Student: Which surface of the target does this nanobody cover?

Tutor: The target is holo-[acyl-carrier-protein] synthase from Eubacteriales, and the nanobody lies across a patch of strands, a short helix and the adjoining loops. All structures and outcomes here are computed, with each mutation's effect inferred from how a predicted interface is rated.

Student: Here is the target sequence: MSELRGIGLDICGIARMAQQLDNTHFLQRILTKEEIAYLRSRGASAADTLAGLYAAKEAVVKALGCGIAFPLTEIAISHTAHGQPTAALSGEAALRYPGHLLLTITHDAGVAAASALYLE

And the starting nanobody: EVQLVESGGGLVQAGESLRLSCAASGSIASALTLGWYRQPPGKQREGVAAINSNGDAFYAESVKGRFAISKANAKNTVYLQMNSLRPEDTAVYYCKVEIGGFVYWGQGTQVTVSS

Numbering runs sequentially along each chain, not by an antibody scheme. What does T33F/G101N do to the binder?

Tutor: T33 in CDR1 hydrogen-bonds to the backbone of target L89, and G101 in CDR3 grazes target S78 and T86. The pair is predicted to be very damaging. No reliable binding pose emerges. Phenylalanine may be too bulky so near the target's backbone, but either mutation could be responsible.

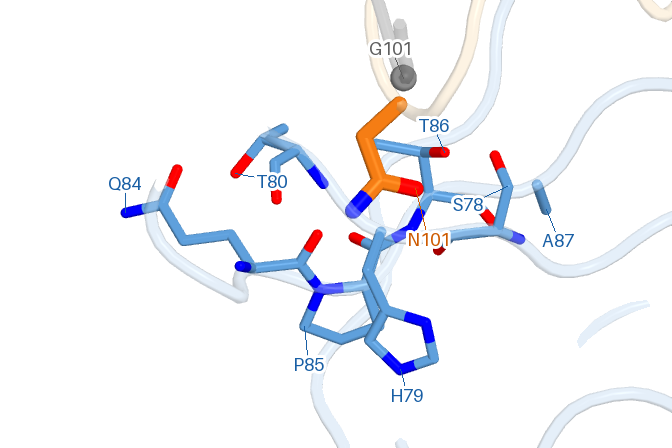
G101N laid onto the earlier design's pose near target S78, T80 and T86, with the old side chain gray, the new one orange and target residues blue. The close-ups each come from a single predicted structure, whose polar contacts are dashed; the discussion ignores those that don't recur across predictions.

Student: What about T33S/G100N?

Tutor: T33 has that bond to target L89, while G100 in CDR3 brushes target H79. This variant is predicted to be tolerated, so the starting design remains the current lead. Serine keeps a hydroxyl and the bond, and N100 finds no steady partner.

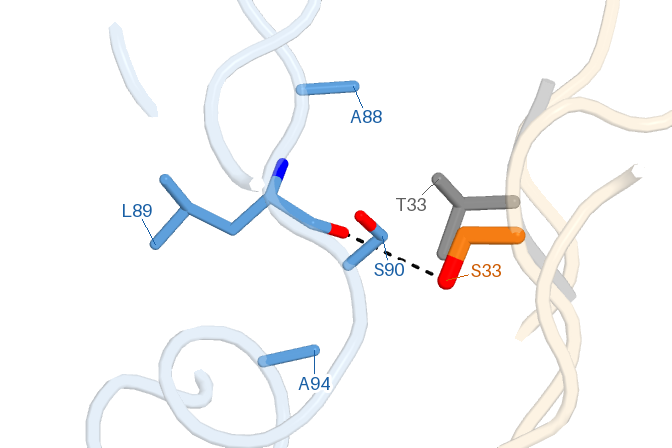
T33S beside target A88, L89 and S90.

Student: And A50Y?

Tutor: A50 in CDR2 rests against target L95. Tyrosine there is predicted to be severely damaging. The model cannot place the binder with confidence, probably because a large ring does not fit where a methyl group meets the helix.

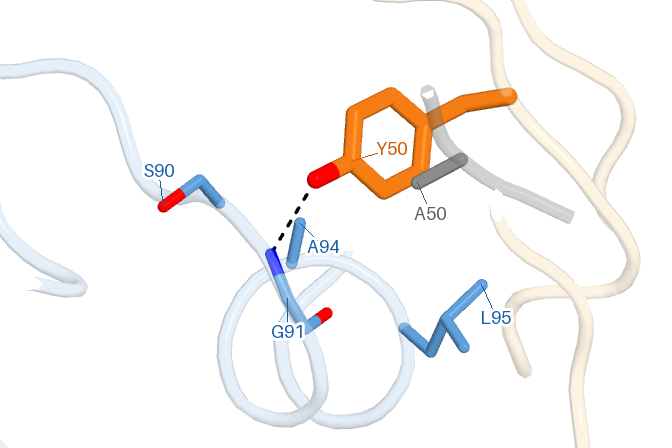
A50Y near target G91, A94 and L95.

Student: How does E98Q fare?

Tutor: E98 in CDR3 lies against target A88. The mutation is predicted to be highly advantageous, and this variant becomes the current lead. Q98 keeps that contact and adds a hydrogen bond to the backbone of target A87. The amide can donate to a backbone carbonyl, which a charged glutamate cannot, and it probably costs less to bury.

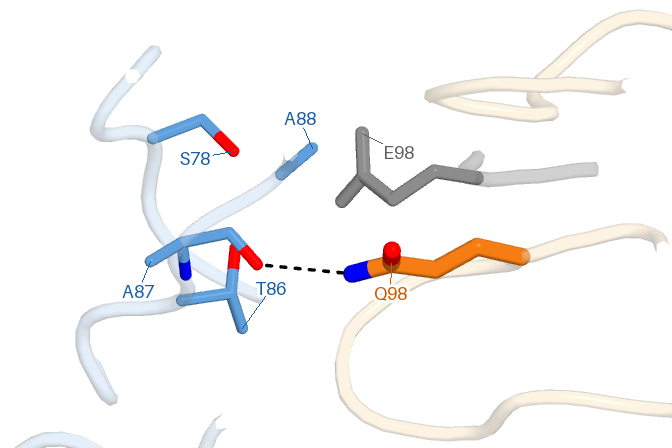
E98Q beside target T86, A87 and A88.

Student: With Q98 in place, what does L32F/F58M do?

Tutor: L32 in CDR1 contacts target A88, and F58 in CDR2 covers target G91, E92 and L95. Together the mutations are predicted to be very damaging. F32 still meets A88, M58 keeps G91 and L95 but loses E92, and binder A50 settles against L95. These modest shifts don't explain so large a drop.

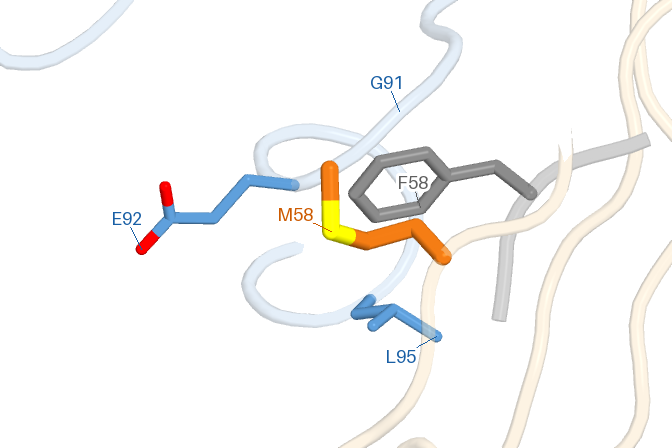
F58M near target G91, E92 and L95.

Student: And F58S/G100H?

Tutor: F58 spans those same three residues, and G100 now skims target T86. Here the change is predicted to be heavily damaging. Of the three, S58 keeps only G91, while the new histidine lightly touches target S78, H79 and T86. Binder S53 gains a hydrogen bond to target E34, but binder K96 loses its bond to the backbone of target G99, and binder V103 leaves target H100. Disturbing CDR3 may be the cost, though neither mutation is isolated.

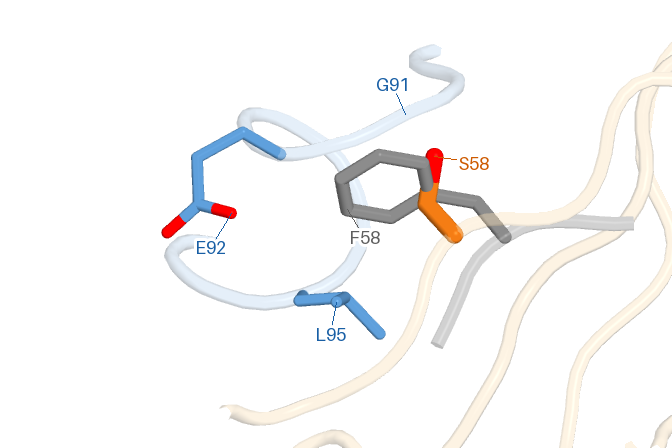
F58S near target G91, E92 and L95.

Student: What happens with T33A/N54A?

Tutor: In the current lead, T33 only brushes target L89, and N54 in CDR2 is marginally in contact with target E34. The pair is predicted to be advantageous and is carried forward. A33 still brushes L89, and A54 has no steady contact. Neither polar group seems needed, but the contacts don't account for the gain.

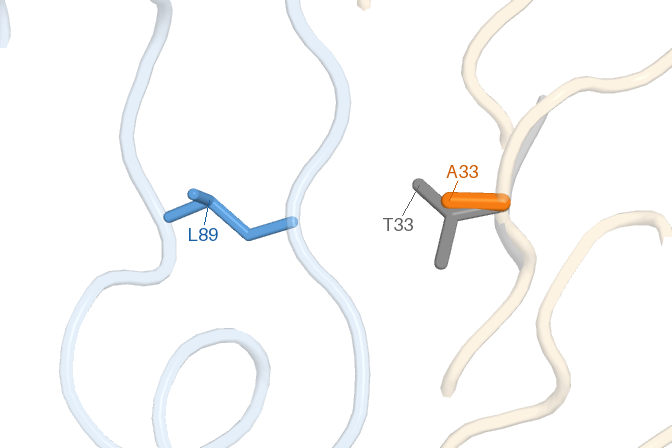
T33A beside target L89.

Student: What about G100A?

Tutor: G100 just reaches target T86. Alanine is predicted to be tolerated, leaving the current lead unchanged. It grazes target T80 and T86, while a backbone-to-backbone hydrogen bond between binder G47 and target L95 disappears. There seems to be room for a methyl group, with no net benefit.

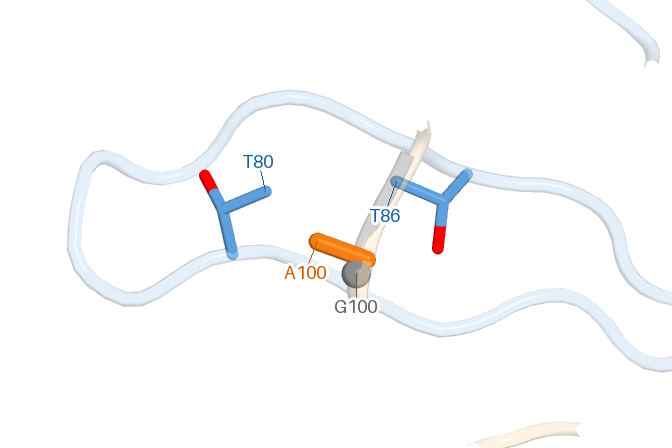
G100A near target T80 and T86.

Student: And F58A/G101N?

Tutor: F58 lies over target G91, E92 and L95, and G101 makes faint contact with target T86 and H100. This combination is predicted to be advantageous, giving a new current lead. A58 retains only G91, while N101 sits snugly against T86. Asparagine may fill space that glycine left empty, although the credit can't be divided. The ring at 58 is evidently dispensable here, and T33F becomes the likelier culprit in the first variant.

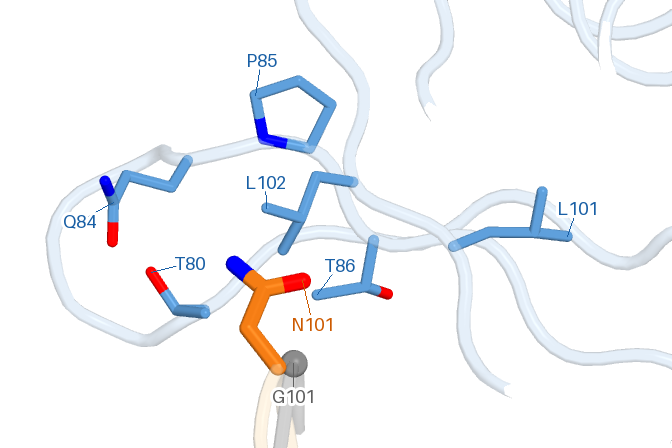
G101N near target T80, Q84 and T86.

Student: How about Y59Q/Q98F?

Tutor: Y59 in CDR2 grazes target L95, and Q98 bonds to the backbone of target A87 while touching A88. The variant is predicted to be strongly damaging. Q59 still grazes L95. F98 contacts target A87, A88 and H100 but cannot make the hydrogen bond. Binder L32 gains target S78, whereas binder N101 loses T86 and binder W105 loses P98. Exchanging the amide for a ring plausibly unsettles the loop.

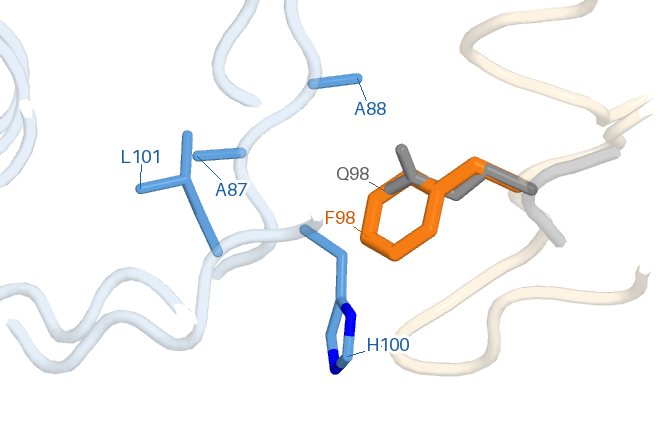
Q98F among target A87, A88, H100 and L101.

Student: What does A58I/Y59Q do?

Tutor: A58 touches target G91, and Y59 lies at the edge of target L95. These mutations are predicted to be tolerated, and the current lead stays. I58 regains E92 and L95, and Q59 keeps its slight contact, so covering more of this helix brings no evident reward. Since Y59Q passes here, Q98F probably caused the previous drop.

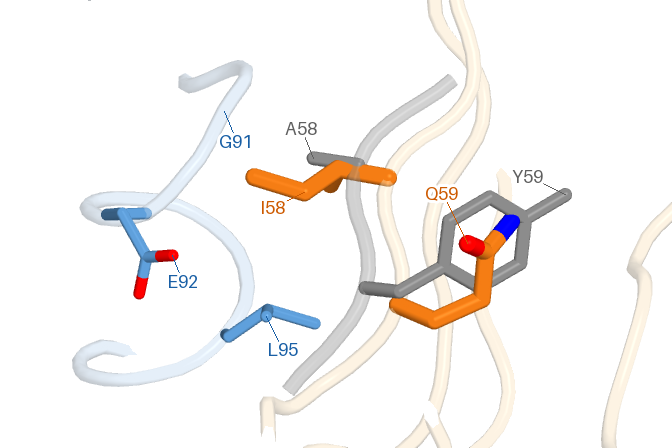
A58I/Y59Q near target G91, E92 and L95.

Student: And Q98M/V103Q?

Tutor: Q98 has its bond to target A87 and its contact with A88, and V103 in CDR3 leans on target H100. The result is predicted to be very damaging. M98 keeps A88 and Q103 keeps H100, but the backbone bond is gone. Methionine is about glutamine's size, which suggests the amide matters, though V103Q may contribute.

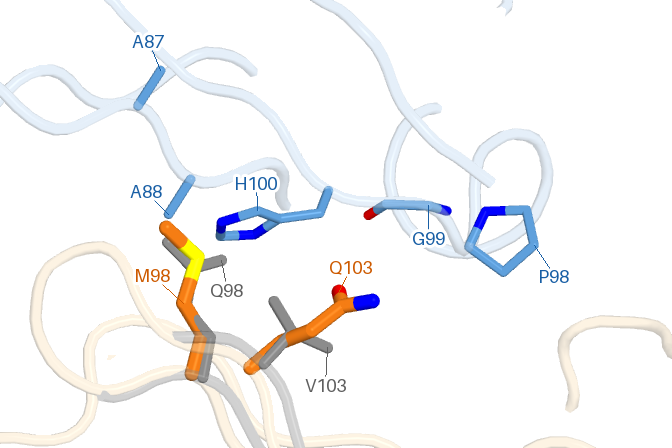
Q98M/V103Q near target A87, A88 and H100.

Student: What about G100N on its own?

Tutor: G100 has only a glancing contact with target T86. The mutation is predicted to be neutral and is not kept. N100 rests on target T80, and binder N101 gains a hydrogen bond to target Q84. Such exposed contacts may merely replace interactions with water.

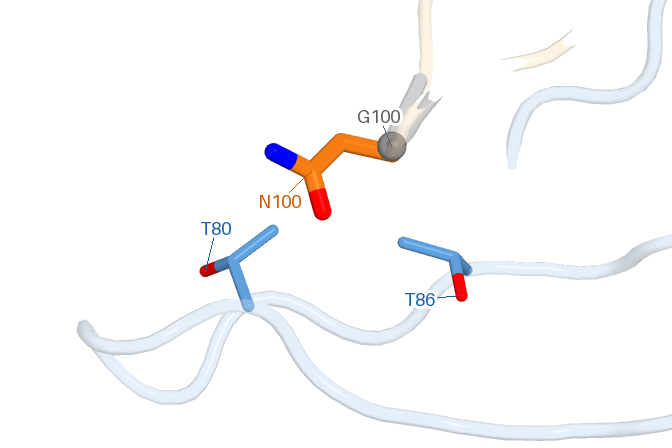
G100N near target T80 and T86.

Student: How does K96F/N101W fare?

Tutor: K96 in CDR3 hydrogen-bonds to the backbones of target P98 and G99, and N101 sits against target T86. Replacing both is predicted to be severely damaging. No dependable pose remains. Phenylalanine cannot offer lysine's hydrogen bonds to backbone carbonyls, and tryptophan may crowd the strand, so either could be the cause.

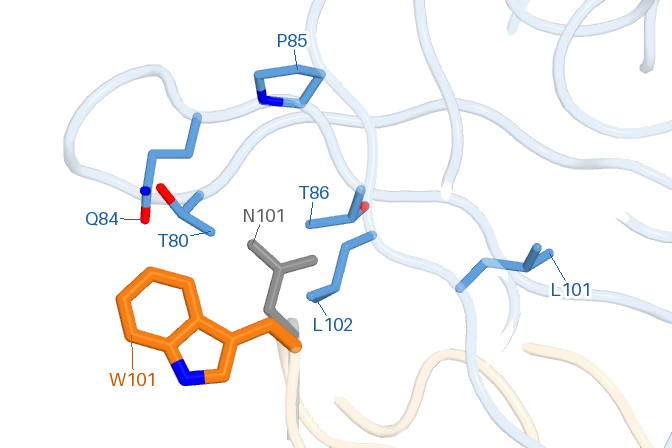
N101W laid onto the earlier design's pose near target T80, Q84 and T86.

Student: And A50I/K96I?

Tutor: A50 lightly touches target A94 and L95, while K96 holds the backbone of target P98 and G99. This pair is predicted to be highly damaging. The binder's placement is again uncertain. That fits a need for a small residue at 50, a donor at 96, or both, although K96 is never changed alone.

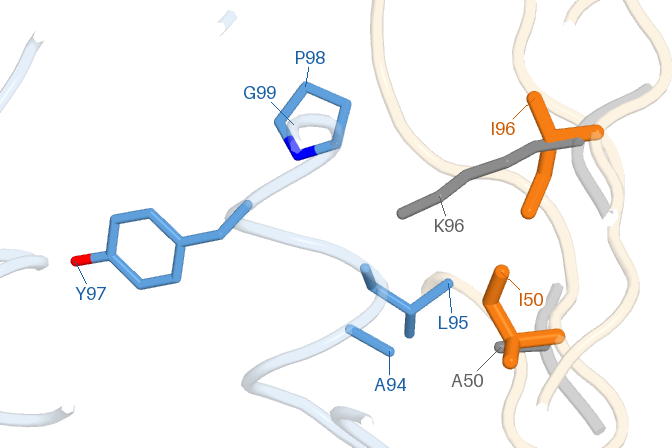
A50I/K96I near target A94, L95, P98 and G99.

Student: What does Y59F do?

Tutor: Y59 skims target L95. Removing its hydroxyl is predicted to be tolerated, with no change of lead. F59 skims L95 in the same way, so the hydroxyl appears to add little.

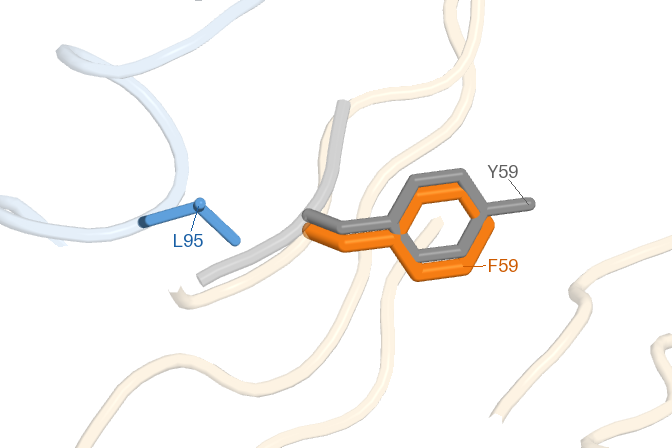
Y59F beside target L95.

Student: And Y59L/V103D?

Tutor: Y59 has that slight contact with target L95, and V103 rests on target H100. The variant is predicted to be neutral, so the current lead stands. L59 still grazes L95, and D103 keeps the H100 contact while adding a hydrogen bond to it. The bond may only repay the cost of partly burying a charge. Since 103 accepts a polar residue, Q98M looks the likelier problem in Q98M/V103Q.

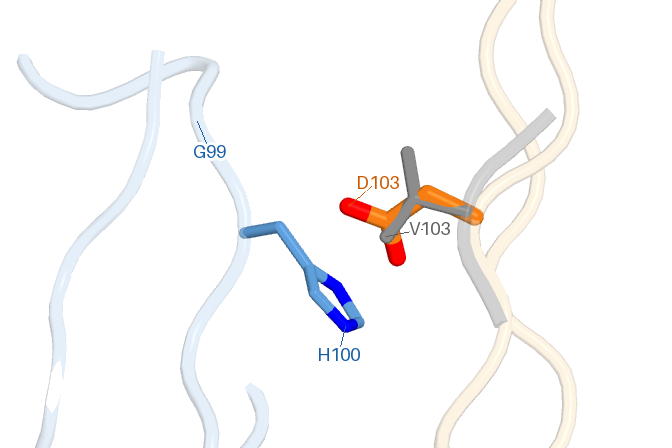
V103D near target G99 and H100.

Student: What happens with L32R?

Tutor: L32 nestles against target T86 and A88. Arginine is predicted to be damaging. R32 keeps A88 and hydrogen-bonds to target T86 and the backbone of target A76, yet the design fares worse. A compact nonpolar side chain probably suits this strand surface better than a long charged one.

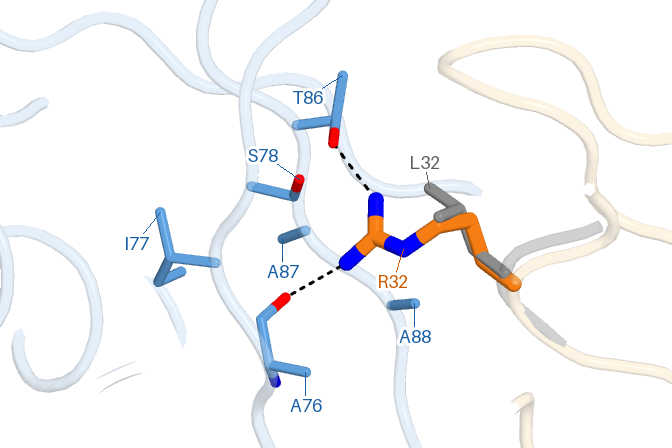
L32R near target A76, T86 and A88.

Student: Which design comes out best overall?

Tutor: The one carrying T33A/N54A/F58A/E98Q/G101N. It is predicted to be far better than the start, with a confidently modelled interface.

Its sequence is: EVQLVESGGGLVQAGESLRLSCAASGSIASALALGWYRQPPGKQREGVAAINSAGDAAYAESVKGRFAISKANAKNTVYLQMNSLRPEDTAVYYCKVQIGNFVYWGQGTQVTVSS

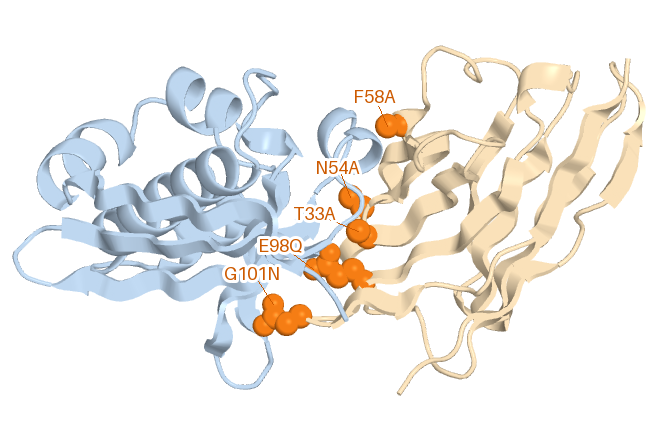
The final complex, with the target pale blue, the binder pale orange and side chains that differ from the start as orange spheres.

Student: So what does this target want from a binder?

Tutor: The predictions favor hydrogen bonds to its exposed backbone. The clearest case is binder Q98, a neutral amide bonding to target A87. Binder K96 bonds to target P98 and G99, while framework residues Y37 and G47 bond to target A94 and L95. Around these, binder L32 covers target T86 and A88, N101 meets T86, V103 meets H100 and W105 meets P98.

They also favor small residues at binder positions 33 and 50. Position 59 is permissive, 58 accepts alanine or isoleucine, 100 accepts glycine, alanine or asparagine, and 103 accepts valine or aspartate. Avoid tyrosine at 50, arginine at 32 and glutamate at 98. On the weaker evidence of paired mutations, also avoid nonpolar replacements at 96 and 98 and bulky rings at 32, 33, 100 and 101. Extra contacts alone do not reliably improve predicted binding.